Scientist: The target is YhcF, a GntR-family transcriptional regulator from Curtobacterium, possibly just one domain of it: MIGSGAPTGADAIAELIRGQIAVGLLAPGARLPSVRQLARDMSVAPGTVAKAFQRLDAEGFVVTRLGSGTRVAERSGALPGAILDTLRRSVEDADRHNVGIEQLHAALDAMWAAEHPTPPE

The starting binder is this nanobody: DVQLVESGGGLVQAGGSLRLSCAASGFPFAFEVLYWGRQAPGKGREWVSFILILIGETAYASSVKGRFTISRDNAKNTLYLQMNNLKPEDTALYYCAKPDGGGPGTDLSWGQGTQVTVSS

Computed backbone of the complex, before any changes:
């Protein structure tokens, strides 16, 4: 990430957890480490991790319950496995053919637009 | 700069045990999926075990399940593989690895490896 390659801000921590939820690594109902444990593991202030968890909660990615900790929300929105498999293969193939992320984005946008034309009106 | 340095290999008799270590640096360890893999002489690379570091979720290849245990120490950025009841077919170069693009099944960055040799 920015700087040393380790996330140190609340936004960066939230982004990492959000990404793992989106790709299905963190399944609905999975229990996250406590704020204090993760702060210790990352050598950051507990308030930094608490802010990250608060953002994820506000965004609907996690649910925090008094006394039972923070878990991935039931409706967290992991992509279907078939879609994830296809995306993973595309990333691998892009690396092998030296295709950059900007090219992939443009190609995906074009393919989407072709299949989902904007209605007149 | 990603670094993965394996250690703990050696020669051991069948039925014996070894514990491998992988010292990791240059990436956010707590948020990784890390693997142990192996490559026997003349064979392709074989997946052995992985762990999702953040929550401690693990998986194992069927050939090692019940005998090998993956674990980690987040304070030391270190991955472990406890290998029990070793068999001659476990002889291989063992390496730890991380995905280049994120998830299981992607290309891997891996260390130099540590040799495990199991004699009959």
């Amino acid at each position: 990430m920015i700087g040393s390659g380790a996330p140190t801000g609340a936004d960066a921590i939230a982004e990492l957890i959000r990404g793992q939820i989106a790709v299905g690594l963190l399944a609905p109902g999975a229990r996250l480490p406590s704020v204090r444990q993760l702060a210790r593991d990352m050598s950051v202030a507990p308030g930094t991790v608490a802010k990250a968890f608060q953002r994820l909660d506000a965004e609907g990615f996690v649910v925090t319950r008094l006394g039972s900790g923070t878990r991935v929300a039931e409706r967290s929105g992991a992509l279907p496995g078939a879609i994830l498999d296809t995306l993973r293969r595309s990333v691998e193939d892009a690396d092998r053919h030296n295709v950059g992320i900007e090219q992939l984005h443009a190609a995906l946008d074009a393919m989407w637009a072709a299949e989902h034309p904007t209605p007149p009106e | 700069d990603v670094q993965l340095v394996e250690s703990g290999g050696g020669l051991v008799q069948a039925g014996g045990s070894l514990r491998l270590s992988c010292a990791a640096s240059g990436f956010p360890f707590a948020f990784e999926v890390l693997y142990w893999g192996r490559q026997a002489p003349g064979k392709g690379r074989e997946w052995v075990s992985f762990i999702l570091i953040l929550i401690g979720e693990t998986a194992y290849a069927s050939s090692v399940k019940g005998r090998f245990t993956i674990s980690r120490d987040n304070a030391k950025n270190t991955l472990y593989l406890q290998m029990n009841n070793l068999k001659p077919e476990d002889t291989a170069l063992y390496y730890c690895a991380k995905p280049d693009g994120g998830g299981p099944g992607t290309d891997l960055s891996w260390g130099q490896g540590t040799q495990v040799t199991v004699s009959s």

What is the site like?

Colleague: It is largely nonpolar. The target's helices supply Ile13, Leu16, Ile17, Gly19, Val23, Leu38 and Met42, along with polar Gln20 and charged Asp41 and Arg88. Its loops add Leu25, Leu26 and the stretch from Ala30 to Pro33. Numbering runs sequentially along each chain, with no antibody scheme. All structures and outcomes here are computed, and none has been checked by experiment. The starting nanobody has no reliably predicted position on the target.

Scientist: What does Pro99→Lys do in the binder's CDR3?

Colleague: It scores level with the start and is not kept. A rigid ring gives way to a flexible, positive side chain, but neither version docks convincingly, so there are no contacts to compare.

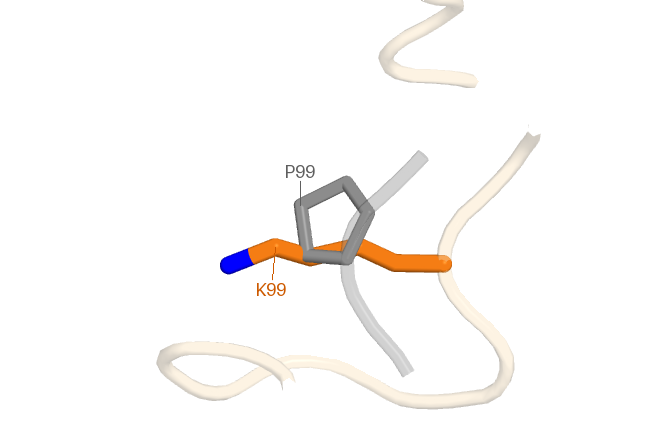
Pro99→Lys, with the old side chain gray and the new one orange; target residues, blue in close-ups, are too distant to appear here. These views use one predicted model apiece and draw its polar contacts as dashes; the description keeps to bonds found in a majority of the models.

Scientist: And Thr106→Ser, also in CDR3?

Colleague: The score is essentially unchanged, so threonine stays. Serine keeps the hydroxyl and drops a methyl group, and the binder's placement remains uncertain.

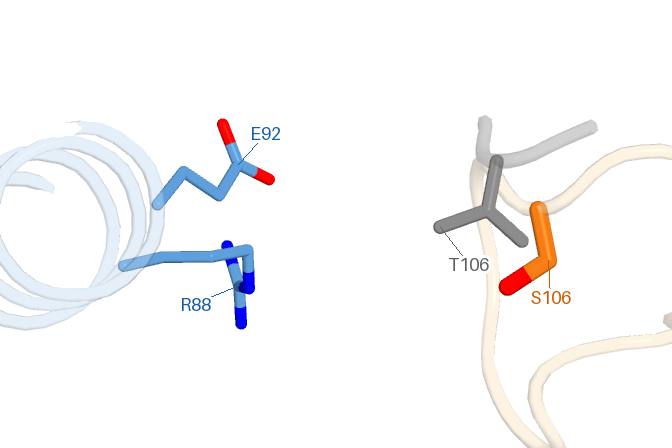
Thr106→Ser, with target Arg88 and Glu92.

Scientist: How about Glu32→His in CDR1?

Colleague: That mutant scores below the start. It trades a negative charge for a mostly neutral ring, but without a dependable pose I cannot trace the loss to a contact.

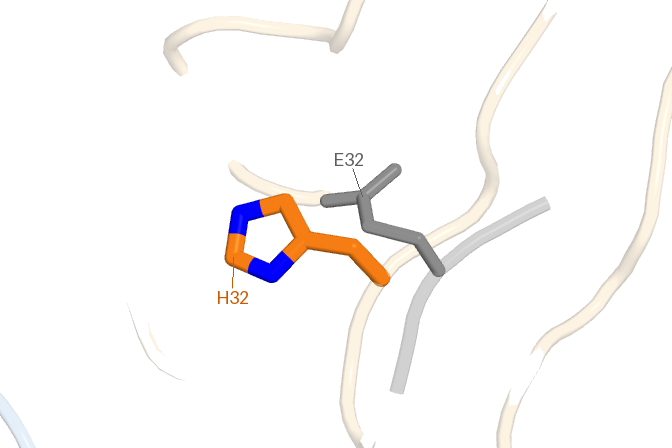
Glu32→His, with no target residue near enough to draw.

Scientist: What happens with Leu54→His in CDR2?

Colleague: It is inferior to the start by the score. Histidine is more polar than leucine, so the position may prefer a hydrophobic side chain, though neither model is settled enough to show that.

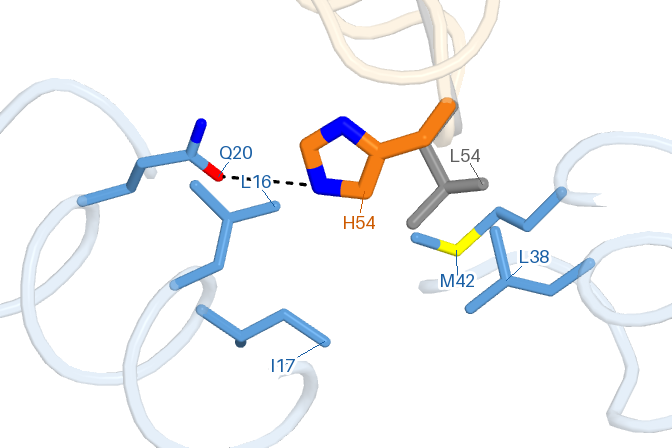
Leu54→His, with the old binder laid onto the new pose, beside target Leu16, Ile17, Gln20, Leu38 and Met42.

Scientist: And next door, Ile55→Tyr?

Colleague: This also scores below the start. A larger ring tipped with a hydroxyl may fit less well than a compact aliphatic group, but the docking is too uncertain to confirm it.

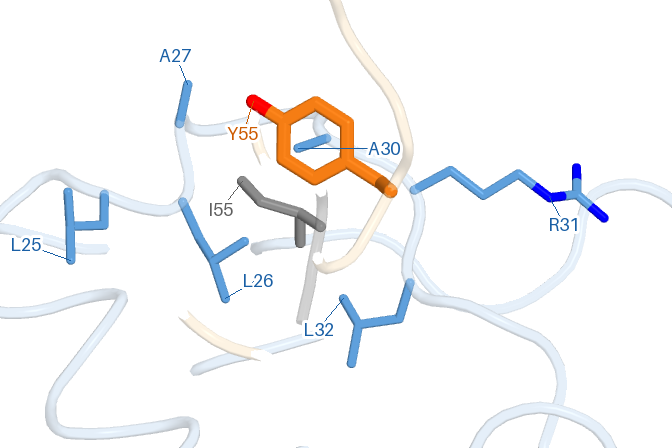
Ile55→Tyr, with target Leu25, Leu26, Ala27, Ala30, Arg31 and Leu32.

Scientist: Back in CDR1, what about Ala30→Phe?

Colleague: By the score it is inferior, and the start remains the best design so far. Neither has a trustworthy pose, so I can only suggest that there is too little room for the ring.

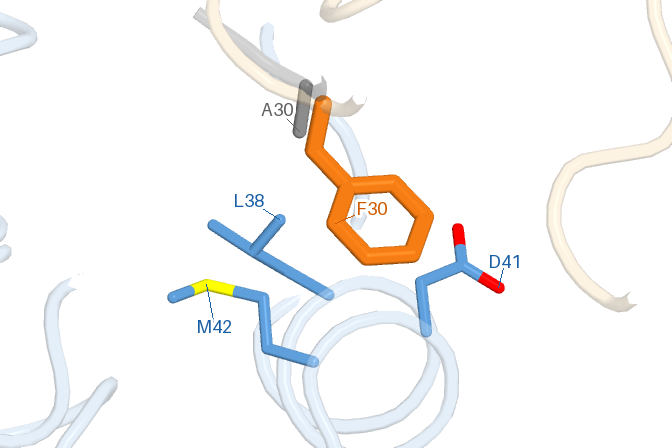
Binder Ala30→Phe, with target Leu38, Asp41 and Met42.

Scientist: What comes of Gly102→Leu in CDR3?

Colleague: It scores above the start and becomes the best design so far. The binder now has a credible pose, with its Leu102 resting against target Val23. Glycine has no side chain to offer that nonpolar surface, so leucine plausibly supplies a hydrophobic anchor. It may also restrict the loop's flexibility.

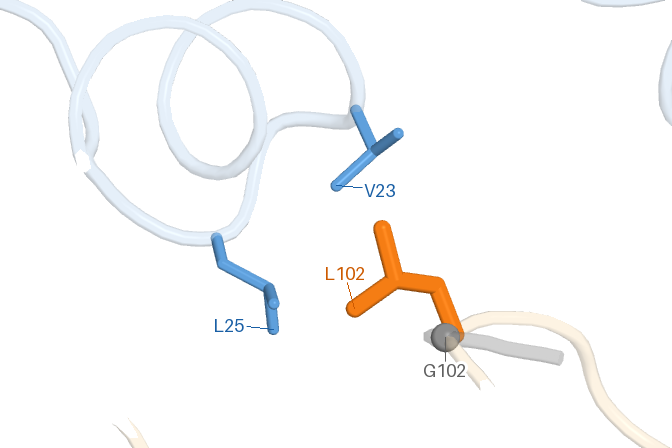
Gly102→Leu, with target Val23 and Leu25.

Scientist: With Leu102 in place, what does Glu32→Ala do in CDR1?

Colleague: The mutant scores far above the best design so far, and alanine is carried forward. Neither residue touches the target consistently, but binder Leu52 gains packing against target Leu26, so the effect looks indirect. Histidine also removed the charge and scored lower, albeit before Leu102 was present. Small size may therefore matter more than neutrality alone, perhaps by letting the loops settle.

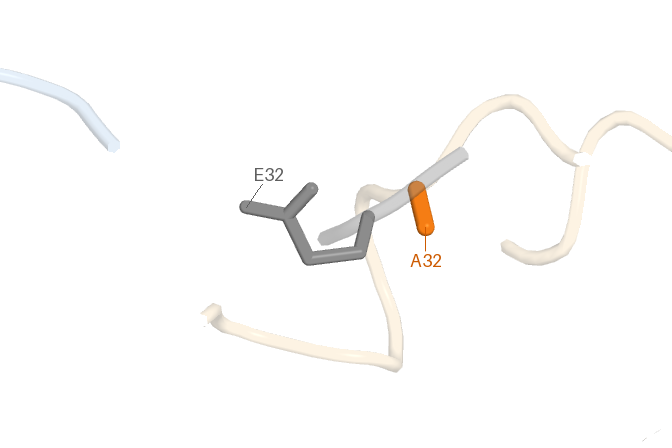
Glu32→Ala, with no target residue within drawing distance.

Scientist: On that double mutant, how does Pro104→Ser in CDR3 fare?

Colleague: It scores about the same, so proline stays. Proline lies against target Arg88, whereas serine only grazes target Glu92 and Asp95. The arginine contact seems to be dispensable.

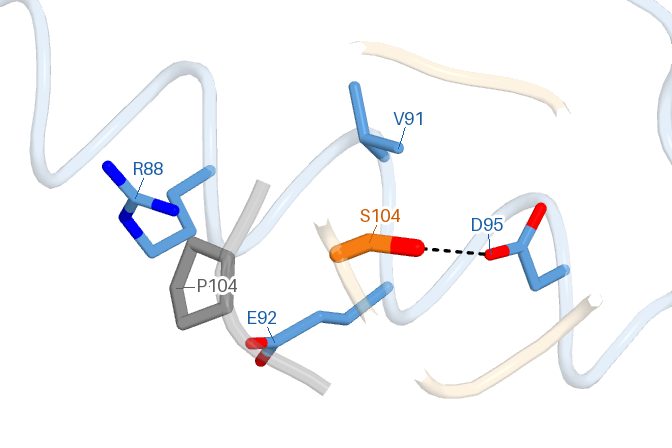
Pro104→Ser, with target Arg88, Val91, Glu92 and Asp95.

Scientist: And Asp107→Thr, further along that loop?

Colleague: It roughly ties with the best design so far and is not adopted. Binder Asp107 sits near target Asp95, and both are negative, while threonine makes no lasting contact. Removing a repulsion might be expected to help, but this one may be weak or screened by water.

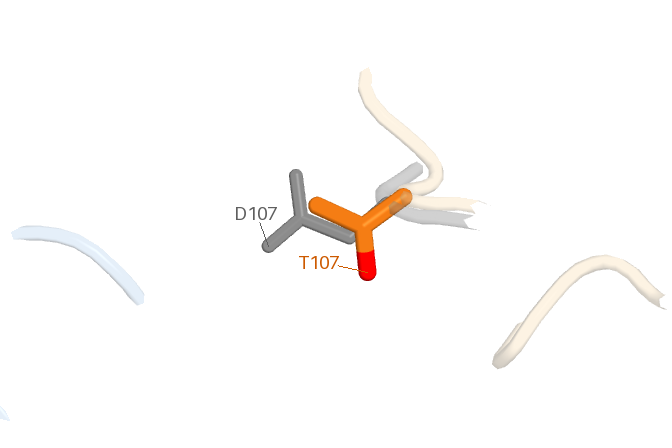
Asp107→Thr, with no target residue close enough to show.

Scientist: What about Leu54→Asp in CDR2?

Colleague: That scores far below the best design so far. Binder Leu54 nestles against target Leu26 and Pro33, and with aspartate the binder no longer has a reliable pose. A carboxylate on that nonpolar patch would probably shed water without finding a compensating partner. Histidine's earlier loss fits the same preference for a hydrophobic residue.

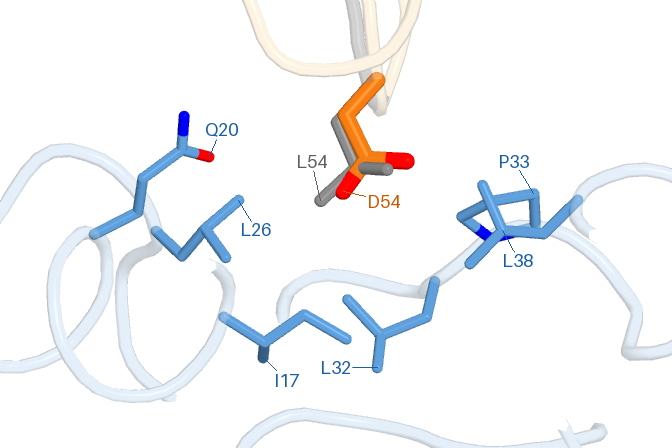
Leu54→Asp, with the mutant laid onto the earlier design's pose, among target Ile17, Gln20, Leu26, Leu32, Pro33 and Leu38.

Scientist: How does Leu52→Phe, in the same loop, compare?

Colleague: It is inferior by the score. Leucine contacts target Leu25 and Leu26, and phenylalanine keeps both while also reaching target Gln20. However, binder Ile55 loses its packing against target Leu32. The bulkier ring may push that part of CDR2 away from the surface.

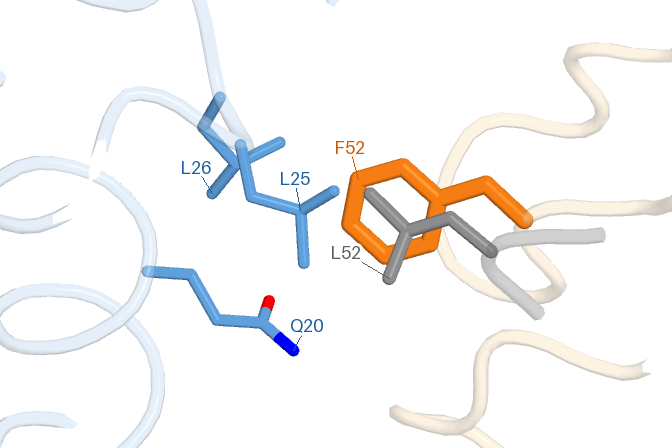
Leu52→Phe, with target Gln20, Leu25 and Leu26.

Scientist: And Leu52→Tyr?

Colleague: It too scores below the best design so far, so leucine stays. Tyrosine touches the same residues as phenylalanine and hydrogen-bonds to target Gln20, which binder Phe31 now also leans on. Yet binder Ile55 again parts from target Leu32. Both rings share that loss, suggesting that the new contacts do not make up for disturbing a neighbour's fit.

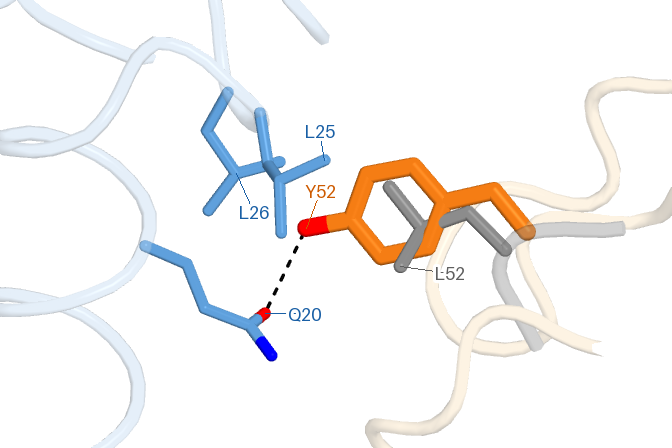
Leu52→Tyr, with target Gln20, Leu25 and Leu26.

Scientist: What does Pro99→Lys in CDR3 do alongside Ala32 and Leu102?

Colleague: Here it is superior by the score, and it joins the best design so far. Neither proline nor lysine holds a contact with the target, and binder Leu52 actually loses its packing against target Leu26, so the contacts do not explain the gain. The same substitution was neutral at the start. Perhaps freeing the base of CDR3 helps only once the binder has a defined pose.

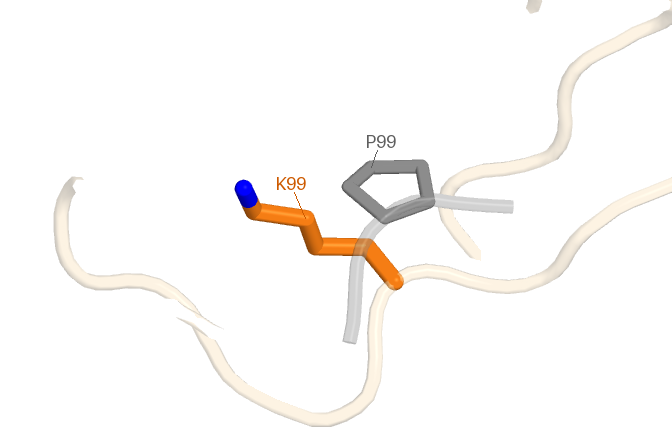
Pro99→Lys, with no target residue near enough to be drawn.

Scientist: From there, what about Glu57→Asp in CDR2?

Colleague: The score hardly moves, and glutamate is retained. It only brushes target Leu25, and the shorter aspartate keeps the charge but makes no persistent contact. That light touch probably contributes little.

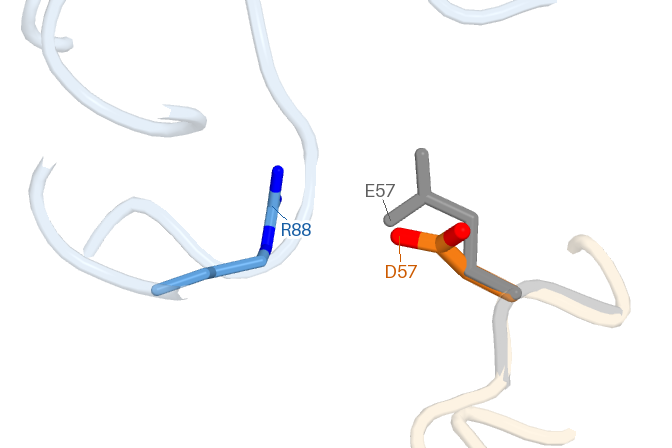
Glu57→Asp, with the old binder laid onto the new pose, and target Arg88.

Scientist: Which design is best overall?

Colleague: The one carrying Glu32→Ala, Pro99→Lys and Gly102→Leu, which scores far above the start and has a confidently predicted interface: DVQLVESGGGLVQAGGSLRLSCAASGFPFAFAVLYWGRQAPGKGREWVSFILILIGETAYASSVKGRFTISRDNAKNTLYLQMNNLKPEDTALYYCAKKDGLGPGTDLSWGQGTQVTVSS

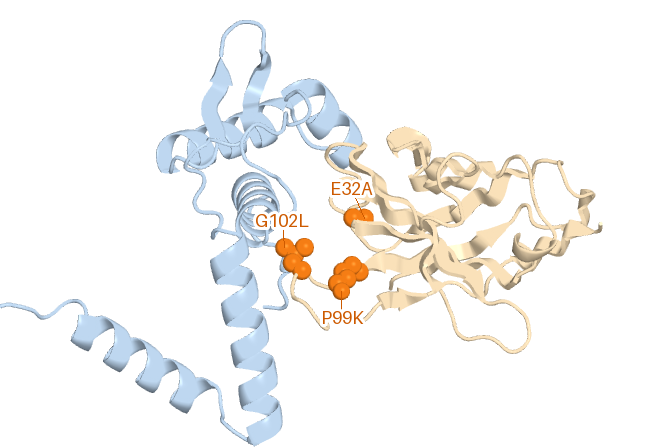
The whole final complex, with the target pale blue, the binder pale orange and the side chains that differ from the start as orange spheres.

Scientist: So what does this target want from a binder?

Colleague: The predictions favor hydrophobic contacts from all three CDRs. In CDR1, Pro28 meets target Met42, while Phe31 lies against target Leu16, Ile17, Leu38 and Met42 and makes a backbone hydrogen bond to target Gln20. Framework Asn74 adds packing and a hydrogen bond with target Asp41. None of those binder positions was varied, so their value is inferred from the model alone.

In CDR2, Leu52 contacts target Leu25, Leu54 covers target Leu26, Pro33 and Leu38, and Ile55 meets target Leu26 and Leu32. In CDR3, Leu102 rests on target Gly19, Gln20 and Val23. Branched aliphatic side chains are favored at all four positions. Away from direct contact, the predictions prefer a small alanine at binder position 32 and, with Ala32 and Leu102 present, lysine at 99. They show little preference among the residues tried at 57, 104, 106 and 107. They disfavor polar or charged residues at 54, especially aspartate, along with histidine at 32 and the aromatic rings tried at 30, 52 and 55.